# Nanobody edits against a Bacteroidota ester cyclase

Target, an ester cyclase from Bacteroidota: MDIASLNKTVVKRFNSAFMEKADLKVLPEIVADDFINHTAAKMVSSDVAGLIRFIEILHGGFSEIKVDIHEMIAEGDLVATRKTIHAVHTGMIFGHAPTGKAVTFSVMDFVKLRGGKYIAHWGQNNVMEVIGQL

Starting nanobody (both chains are numbered sequentially): QVQLQESGGGLVQPGGSLRLSCAASGDISSILSMGWYRQSPGKQRELVATIISGGGTDHVYSVKGRFTISRENAKNAWYLQMNSLKPEDTGVYYCHAFLEDKSTSWGQGTQVTVSS

The predicted pose of the binder on its target:
Amino acid sequence: MDIASLNKTVVKRFNSAFMEKADLKVLPEIVADDFINHTAAKMVSSDVAGLIRFIEILHGGFSEIKVDIHEMIAEGDLVATRKTIHAVHTGMIFGHAPTGKAVTFSVMDFVKLRGGKYIAHWGQNNVMEVIGQL
Amino acid sequence: QVQLQESGGGLVQPGGSLRLSCAASGDISSILSMGWYRQSPGKQRELVATIISGGGTDHVYSVKGRFTISRENAKNAWYLQMNSLKPEDTGVYYCHAFLEDKSTSWGQGTQVTVSS
Repeated sequence: MDIASLNKTVVKRFNSAFMEKADLKVLPEIVADDFINHTAAKMVSSDVAGLIRFIEILHGGFSEIKVDIHEMIAEGDLVATRKTIHAVHTGMIFGHAPTGKAVTFSVMDFVKLRGGKYIAHWGQNNVMEVIGQL
Repeated sequence: QVQLQESGGGLVQPGGSLRLSCAASGDISSILSMGWYRQSPGKQRELVATIISGGGTDHVYSVKGRFTISRENAKNAWYLQMNSLKPEDTGVYYCHAFLEDKSTSWGQGTQVTVSS
């Protein structure tokens, strides 16, 4: 299995274990200690602790989280993903009491990997816009 | 459900140290991670340090190198060691638990004031 295929497998695992299930124990296995999210939201830090805070916020406000990966392209040490995240608004988030509404977040991101672990992330998404319309 | 109680806050001079404690009770086995957050006046709560436990290994993530989270299993307690304190570290410090059912618990907070 070439490096591009191995890196795609890590990104799939990040989305299925971390994003969908909030399995925090996966982080030491697939995210490097020196990881930097270059596009981190203002409310979280840019490091691994910021990832942990983000997932706590996401899973605190939303349930039935599923990630649908539409495209995944790898070249060298980079993986680019276009995905949607589907969820149901079942908890308090940023002052919004649960509405029970189904939501969809659109995400495009790049990750850089070293030795099968995330070291950098850049992304664009509409998460805050969708939350603001609850 | 998990209940959290912080202690150890107070007034300290710049350069000093404090050790905050978080005592947990209730369904301790449901805790996936413990974290310390702080809130400065007029600002949002920010994560300071977190510890993930499981599989017999603890993984510690600190946002600030002067601060270290640790845990004492025998007492169901977690600690934040804060060294080389600066006036910008002033704020209310909260213990926070993330649970298996994806809910969270917060303590009441403890005030830390760093001033000369």

Every structure and effect reported here comes from computed predictions, not from measurement.

## Round 1: serine 33 to arginine

Does this CDR1 variant gain or lose affinity compared with the starting design?

Prediction: It loses a great deal. The binder's Ser33 hydrogen-bonds to the target's Glu56, but with arginine the model cannot place the nanobody reliably. Although arginine complements glutamate's charge, it is probably too long for this spot. The starting sequence remains the working design.

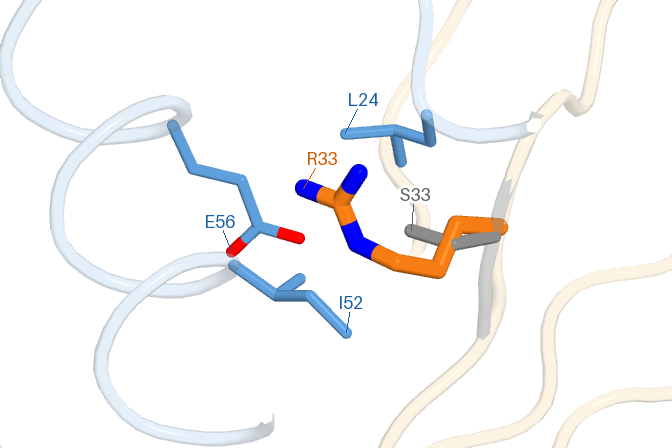
Serine 33 to arginine, overlaid on the earlier pose, with the old side chain gray, the new one orange and target Leu24, Ile52 and Glu56 blue. Here and below, any dashes link polar atoms that lie close in one sampled model; the text counts only contacts that most of the models share.

## Round 2: isoleucine 52 to valine, phenylalanine 98 to leucine, lysine 102 to valine

By your best estimate, do these edits strengthen, weaken or preserve binding?

Prediction: They weaken it sharply and are dropped. In the working design, CDR2's Ile52 rests against target Leu24 and Ile52, while in CDR3, Phe98 meets target Glu56 and Lys102 meets Ala22 and His59. The variant has no dependable pose. All three side chains shrink, which may loosen the fit, but this round cannot apportion blame.

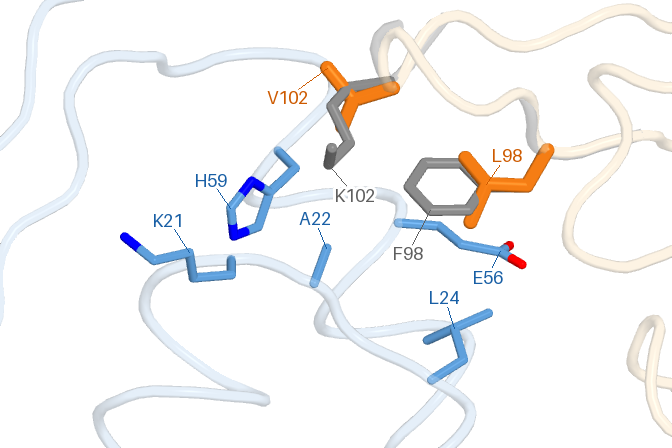
Lysine 102 to valine and phenylalanine 98 to leucine, overlaid on the earlier pose near target Ala22, Leu24, Glu56 and His59.

## Round 3: serine 33 to threonine

Would one anticipate this variant binding less well than the working design?

Prediction: No, better binding is anticipated. Threonine keeps the hydrogen bond to target Glu56, and the binder's Thr50 gains contact with target Ile52. The added methyl group plausibly steadies the hydroxyl without arginine's bulk. Thr33 enters the working design.

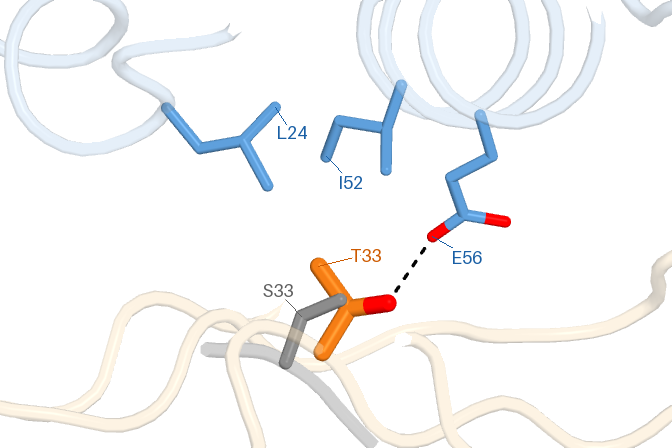
Serine 33 to threonine, with target Leu24, Ile52 and Glu56.

## Round 4: lysine 102 to asparagine

Would this CDR3 variant bind better or worse than the working design?

Prediction: Much worse. The binder's Lys102 lies against target His59, whereas asparagine leaves the complex without a convincing arrangement. Its short, polar side chain may offer too little surface to the histidine ring. Lysine stays.

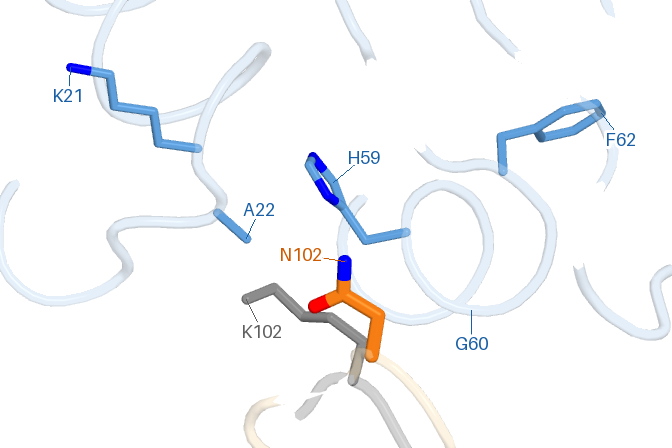
Lysine 102 to asparagine, with target Ala22, His59 and Gly60.

## Round 5: threonine 33 to methionine, phenylalanine 98 to histidine

Does this pair gain or lose affinity for the target?

Prediction: It loses heavily and is set aside. Both original binder residues engage target Glu56, Thr33 by a hydrogen bond and Phe98 by packing. Methionine lacks the hydroxyl, and histidine is a smaller, more polar ring. Either could explain why no reliable pose emerges.

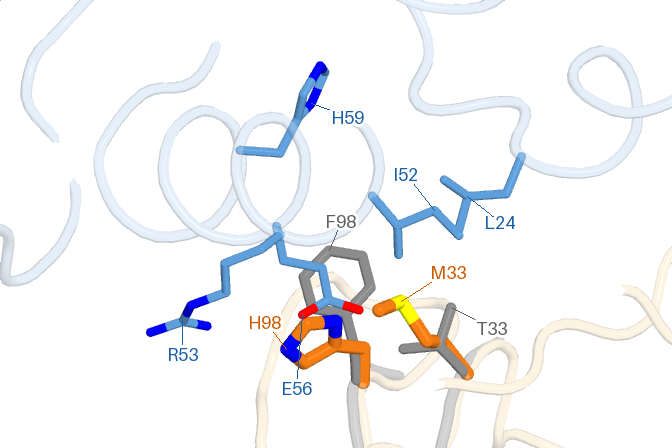
Threonine 33 to methionine and phenylalanine 98 to histidine, overlaid on the earlier pose near target Leu24, Glu56 and His59.

## Round 6: phenylalanine 98 to lysine

What is your estimate: is binding strengthened, weakened or preserved?

Prediction: Greatly weakened, so Phe98 stays. Lysine could in principle form a salt bridge with target Glu56, yet the model finds no trustworthy placement. The flat ring lying against the glutamate seems to matter more than an opposite charge.

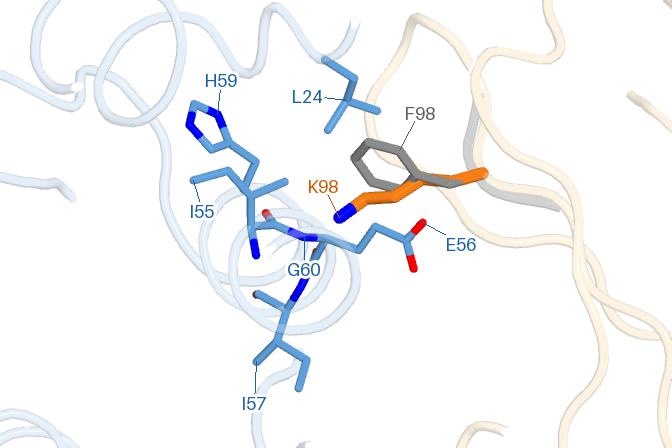
Phenylalanine 98 to lysine, overlaid on the earlier pose near target Leu24, Glu56 and His59.

## Round 7: phenylalanine 98 to tyrosine

Should one expect this variant to bind less well than the working design?

Prediction: Yes, far weaker binding is expected. Tyrosine retains the ring that meets target Glu56, but the pose becomes uncertain. Its hydroxyl may be crowded, or buried without a partner, suggesting that aromatic character alone is insufficient. The edit is dropped.

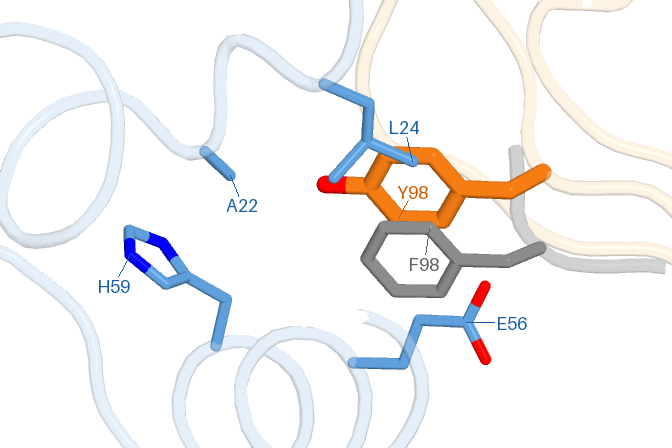
Phenylalanine 98 to tyrosine, with target Leu24, Glu56 and His59.

## Round 8: threonine 50 to tryptophan

Does this CDR2 variant bind better or worse?

Prediction: Far worse. The binder's Thr50 sits against target Ala49 and Ile52, and with tryptophan no clear binding mode remains. That patch is hydrophobic, but probably too close to admit a double ring. Threonine is retained.

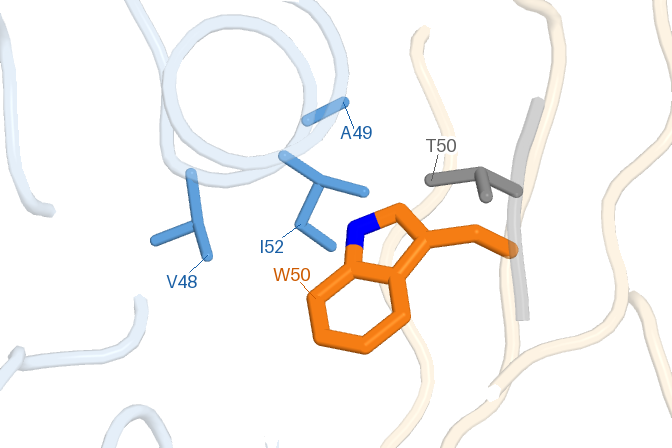
Threonine 50 to tryptophan, with target Val48, Ala49 and Ile52.

## Round 9: histidine 96 to tryptophan

Is affinity gained or lost with this CDR3 edit?

Prediction: Much is lost, and His96 stays. The histidine only grazes target Arg53 and Glu56, while tryptophan presses against target Ile52 and Glu56 and hydrogen-bonds to the latter. However, the nanobody shifts. Its Thr33 and framework Tyr37 lose their hydrogen bonds to Glu56 and Arg53 respectively, and Thr50 leaves target Ile52. The new contacts apparently cost more than they return.

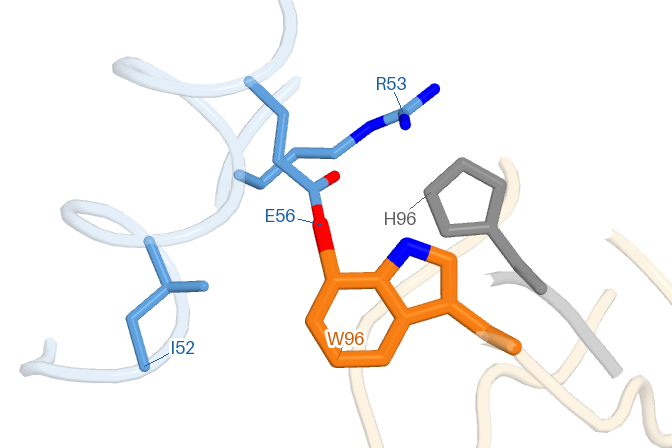
Histidine 96 to tryptophan, with target Ile52, Arg53 and Glu56.

## Round 10: serine 53 to threonine

Would you estimate that this CDR2 edit strengthens, weakens or preserves binding?

Prediction: It strengthens binding, by this estimate. The binder's Ser53 just brushes target Lys25, and threonine makes no consistent contact at all, so the contacts do not explain the gain. Thr53 is carried forward.

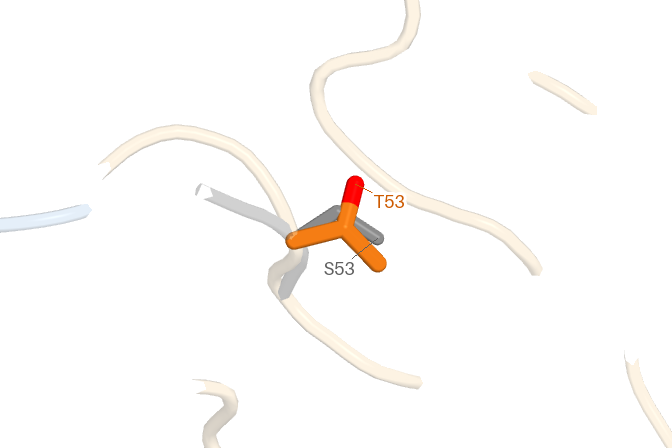
Serine 53 to threonine, with no target residue near enough to draw.

## Round 11: phenylalanine 98 to leucine

Would one anticipate weaker binding from this edit on its own?

Prediction: Yes, much weaker. The binder's Phe98 now touches both target Leu24 and Glu56, and with leucine the model settles on no reliable pose. Leucine is hydrophobic too, so the ring's particular shape probably counts. Phe98 remains.

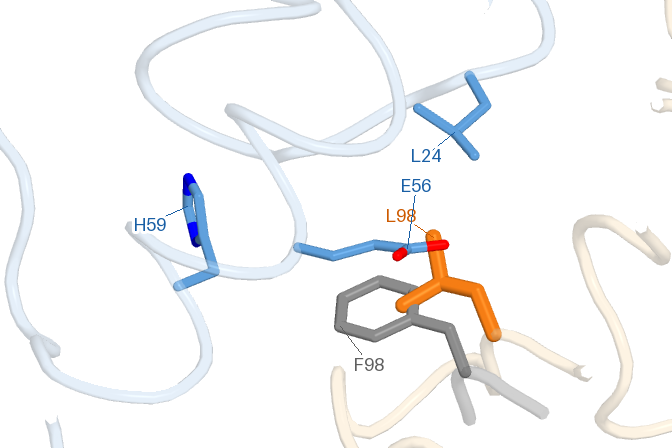
Phenylalanine 98 to leucine, with target Leu24, Glu56 and His59.

## Round 12: leucine 32 to proline, phenylalanine 98 to serine

Would this variant bind better or worse than the working design?

Prediction: Far worse, and neither edit is kept. CDR1's Leu32 and CDR3's Phe98 both contact target Leu24, with Phe98 also reaching Glu56. The variant cannot be placed with confidence. Serine removes the ring and proline may distort CDR1, but their effects are not separated.

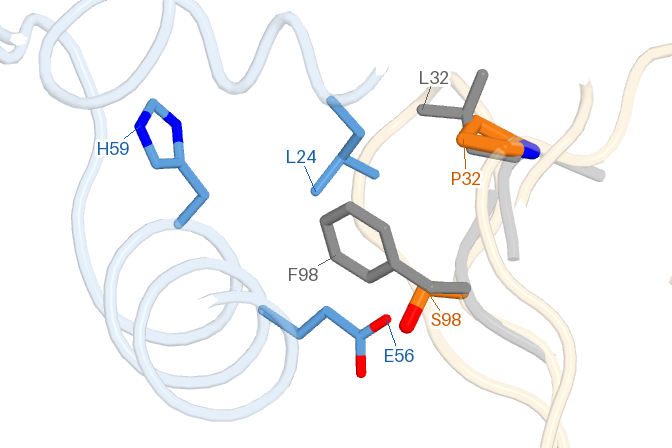
Leucine 32 to proline and phenylalanine 98 to serine, overlaid on the earlier pose near target Leu24, Glu56 and His59.

## Round 13: lysine 102 to histidine

Does this variant gain or lose affinity?

Prediction: Neither; affinity is roughly conserved. The binder's Lys102 touches target Ala22 and His59. Histidine gives up Ala22 but lies against His59 and hydrogen-bonds to it, seemingly an even trade. The working design keeps lysine.

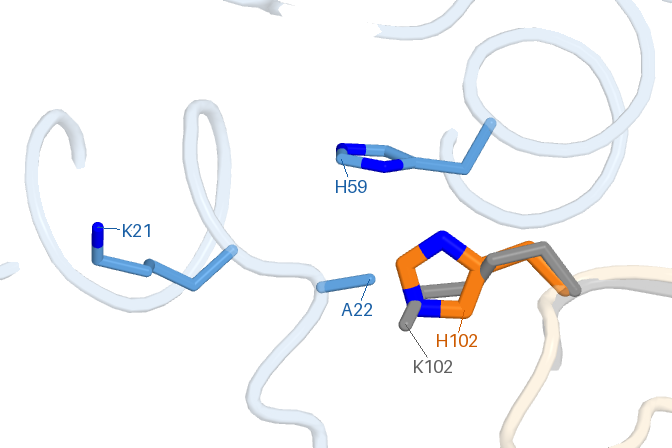
Lysine 102 to histidine, with target Lys21, Ala22 and His59.

## Round 14: leucine 32 to lysine, isoleucine 52 to threonine

By your estimate, does this pair strengthen, weaken or preserve binding?

Prediction: It weakens binding severely and is discarded. The binder's Leu32 and Ile52 both cover target Leu24, and the latter also meets target Ile52. No credible pose survives. Polar groups likely suit this hydrophobic patch poorly, though either edit could be responsible.

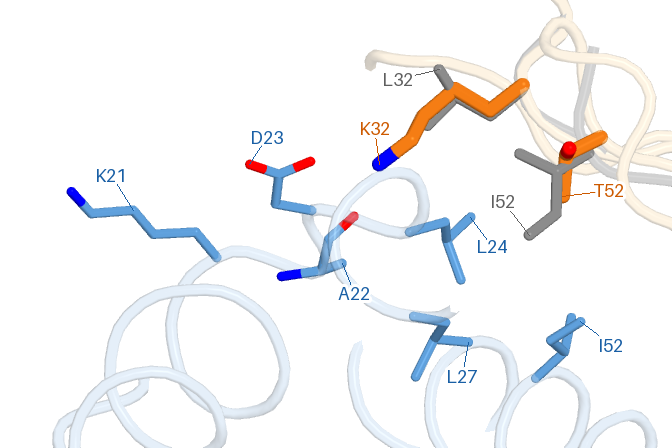
Leucine 32 to lysine and isoleucine 52 to threonine, overlaid on the earlier pose near target Leu24, Leu27 and Ile52.

## Round 15: isoleucine 52 to valine, aspartate 58 to tyrosine

Should one anticipate this CDR2 variant binding less well than the working design?

Prediction: No, better binding is anticipated, and both edits are kept. The binder's Val52 holds on to target Leu24 but loses target Ile52. Where Asp58 has no steady partner, Tyr58 spreads over target Val48, Ala49 and Ile52, a hydrophobic surface suited to a ring.

The pose also moves. Framework Tyr61 leaves target Val48, hydrogen-bonds to the backbone of Phe35, and engages Asp47 through packing and a hydrogen bond from its own backbone. The binder's Thr50 loses target Ala49, and its His59 loses target Pro28. Tyr58 is a plausible source of the gain, but neither edit is tested alone.

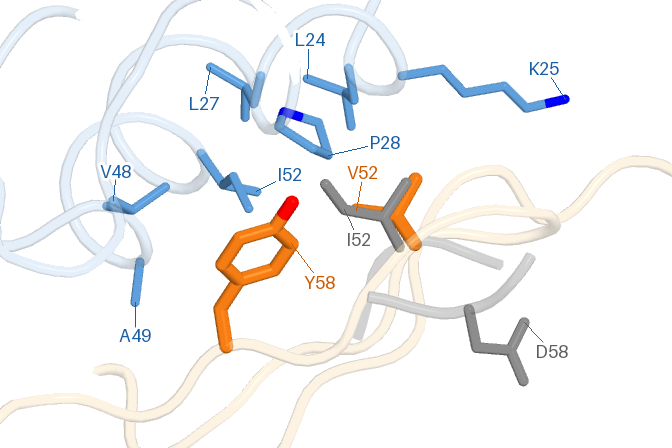
Isoleucine 52 to valine and aspartate 58 to tyrosine, with target Leu24, Val48, Ala49 and Ile52.

## Round 16: glycine 55 to valine, threonine 57 to alanine, lysine 102 to histidine

Does this combination bind better or worse than the working design?

Prediction: Better, and all three edits are adopted. In CDR2, Val55 reaches target Lys25 and Pro28, where glycine has no lasting contact, and Val52 gains target Ile52. Binder position 57 has no steady partner before or after, and position 102 stays against target His59. Since His102 alone made little difference earlier, valine's added nonpolar surface is an attractive explanation, though it is not isolated.

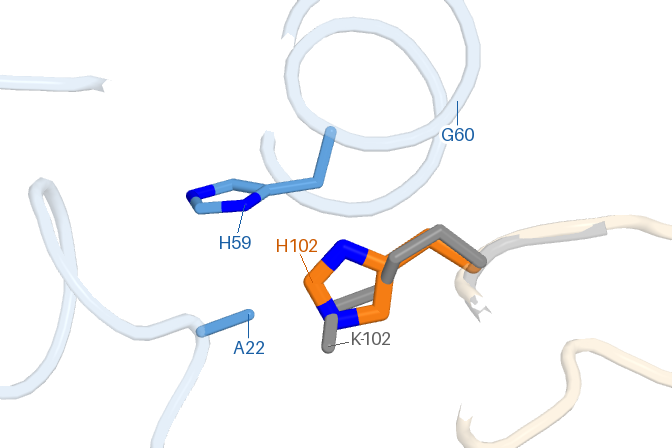
Lysine 102 to histidine, with target Ala22, His59 and Gly60.

## Round 17: valine 52 to threonine, histidine 102 to lysine

Is affinity gained or lost with this pair?

Prediction: A great deal is lost, and both edits are dropped. The binder's Val52 contacts target Leu24 and Ile52, and His102 contacts target His59, but the variant's placement is unreliable. Lysine served at 102 in earlier designs, so suspicion falls, without proof, on threonine, which swaps a methyl for a hydroxyl beside hydrophobic residues.

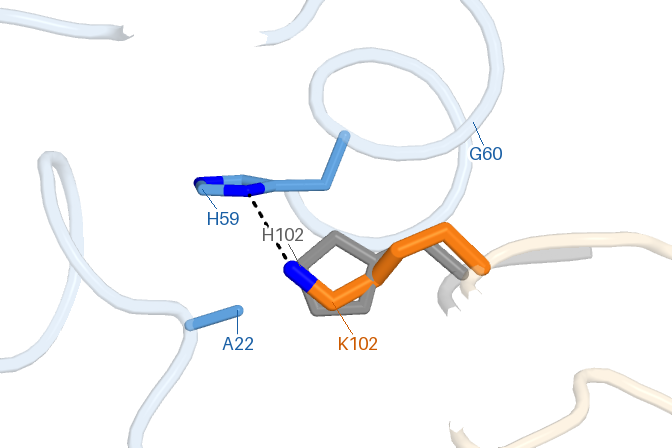
Histidine 102 to lysine, with target Ala22, His59 and Gly60.

## The resulting design

The best design overall is that of round 16: QVQLQESGGGLVQPGGSLRLSCAASGDISSILTMGWYRQSPGKQRELVATIVTGVGAYHVYSVKGRFTISRENAKNAWYLQMNSLKPEDTGVYYCHAFLEDHSTSWGQGTQVTVSS

It carries Thr33, Val52, Thr53, Val55, Ala57, Tyr58 and His102. Its interface is modelled with confidence, and it is predicted to bind far better than the starting nanobody.

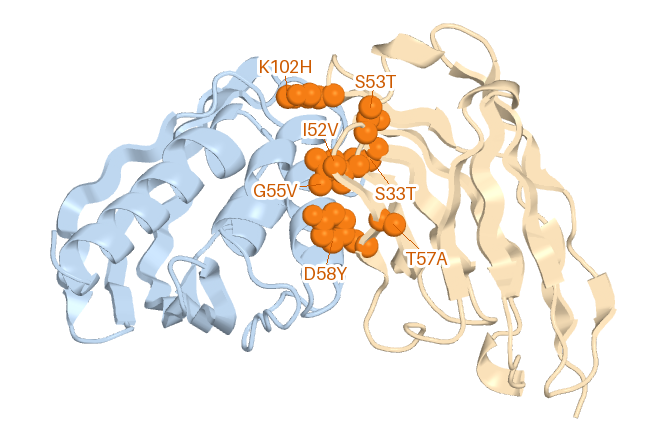
The final complex, with the target pale blue, the binder pale orange and side chains that differ from the start as orange spheres.

## What this target wants from a binder

Around target Glu56, the predictions favor a small hydrogen-bonding residue at binder position 33, preferably threonine, and phenylalanine at 98, where even tyrosine and leucine fare badly. Target His59 accepts histidine or lysine at 102, but not asparagine.

Across the hydrophobic surface of target Leu24, Pro28, Val48, Ala49 and Ile52, the favored CDR2 offers compact Thr50, aliphatic residues at 52 and 55, and tyrosine at 58, although the last three are supported only in combinations. Thr53 helps for reasons the contacts leave open. The framework completes the modelled interface: Tyr37 hydrogen-bonds to target Arg53, Leu47 meets Ala49, Val60 meets Ser45, and Tyr61 engages Asp47 and the backbone of Asp33 and Phe35.

The predictions disfavor tryptophan at binder positions 50 and 96, positive charge at 33 or 98 despite the nearby glutamate, and, more tentatively, polar side chains facing target Leu24.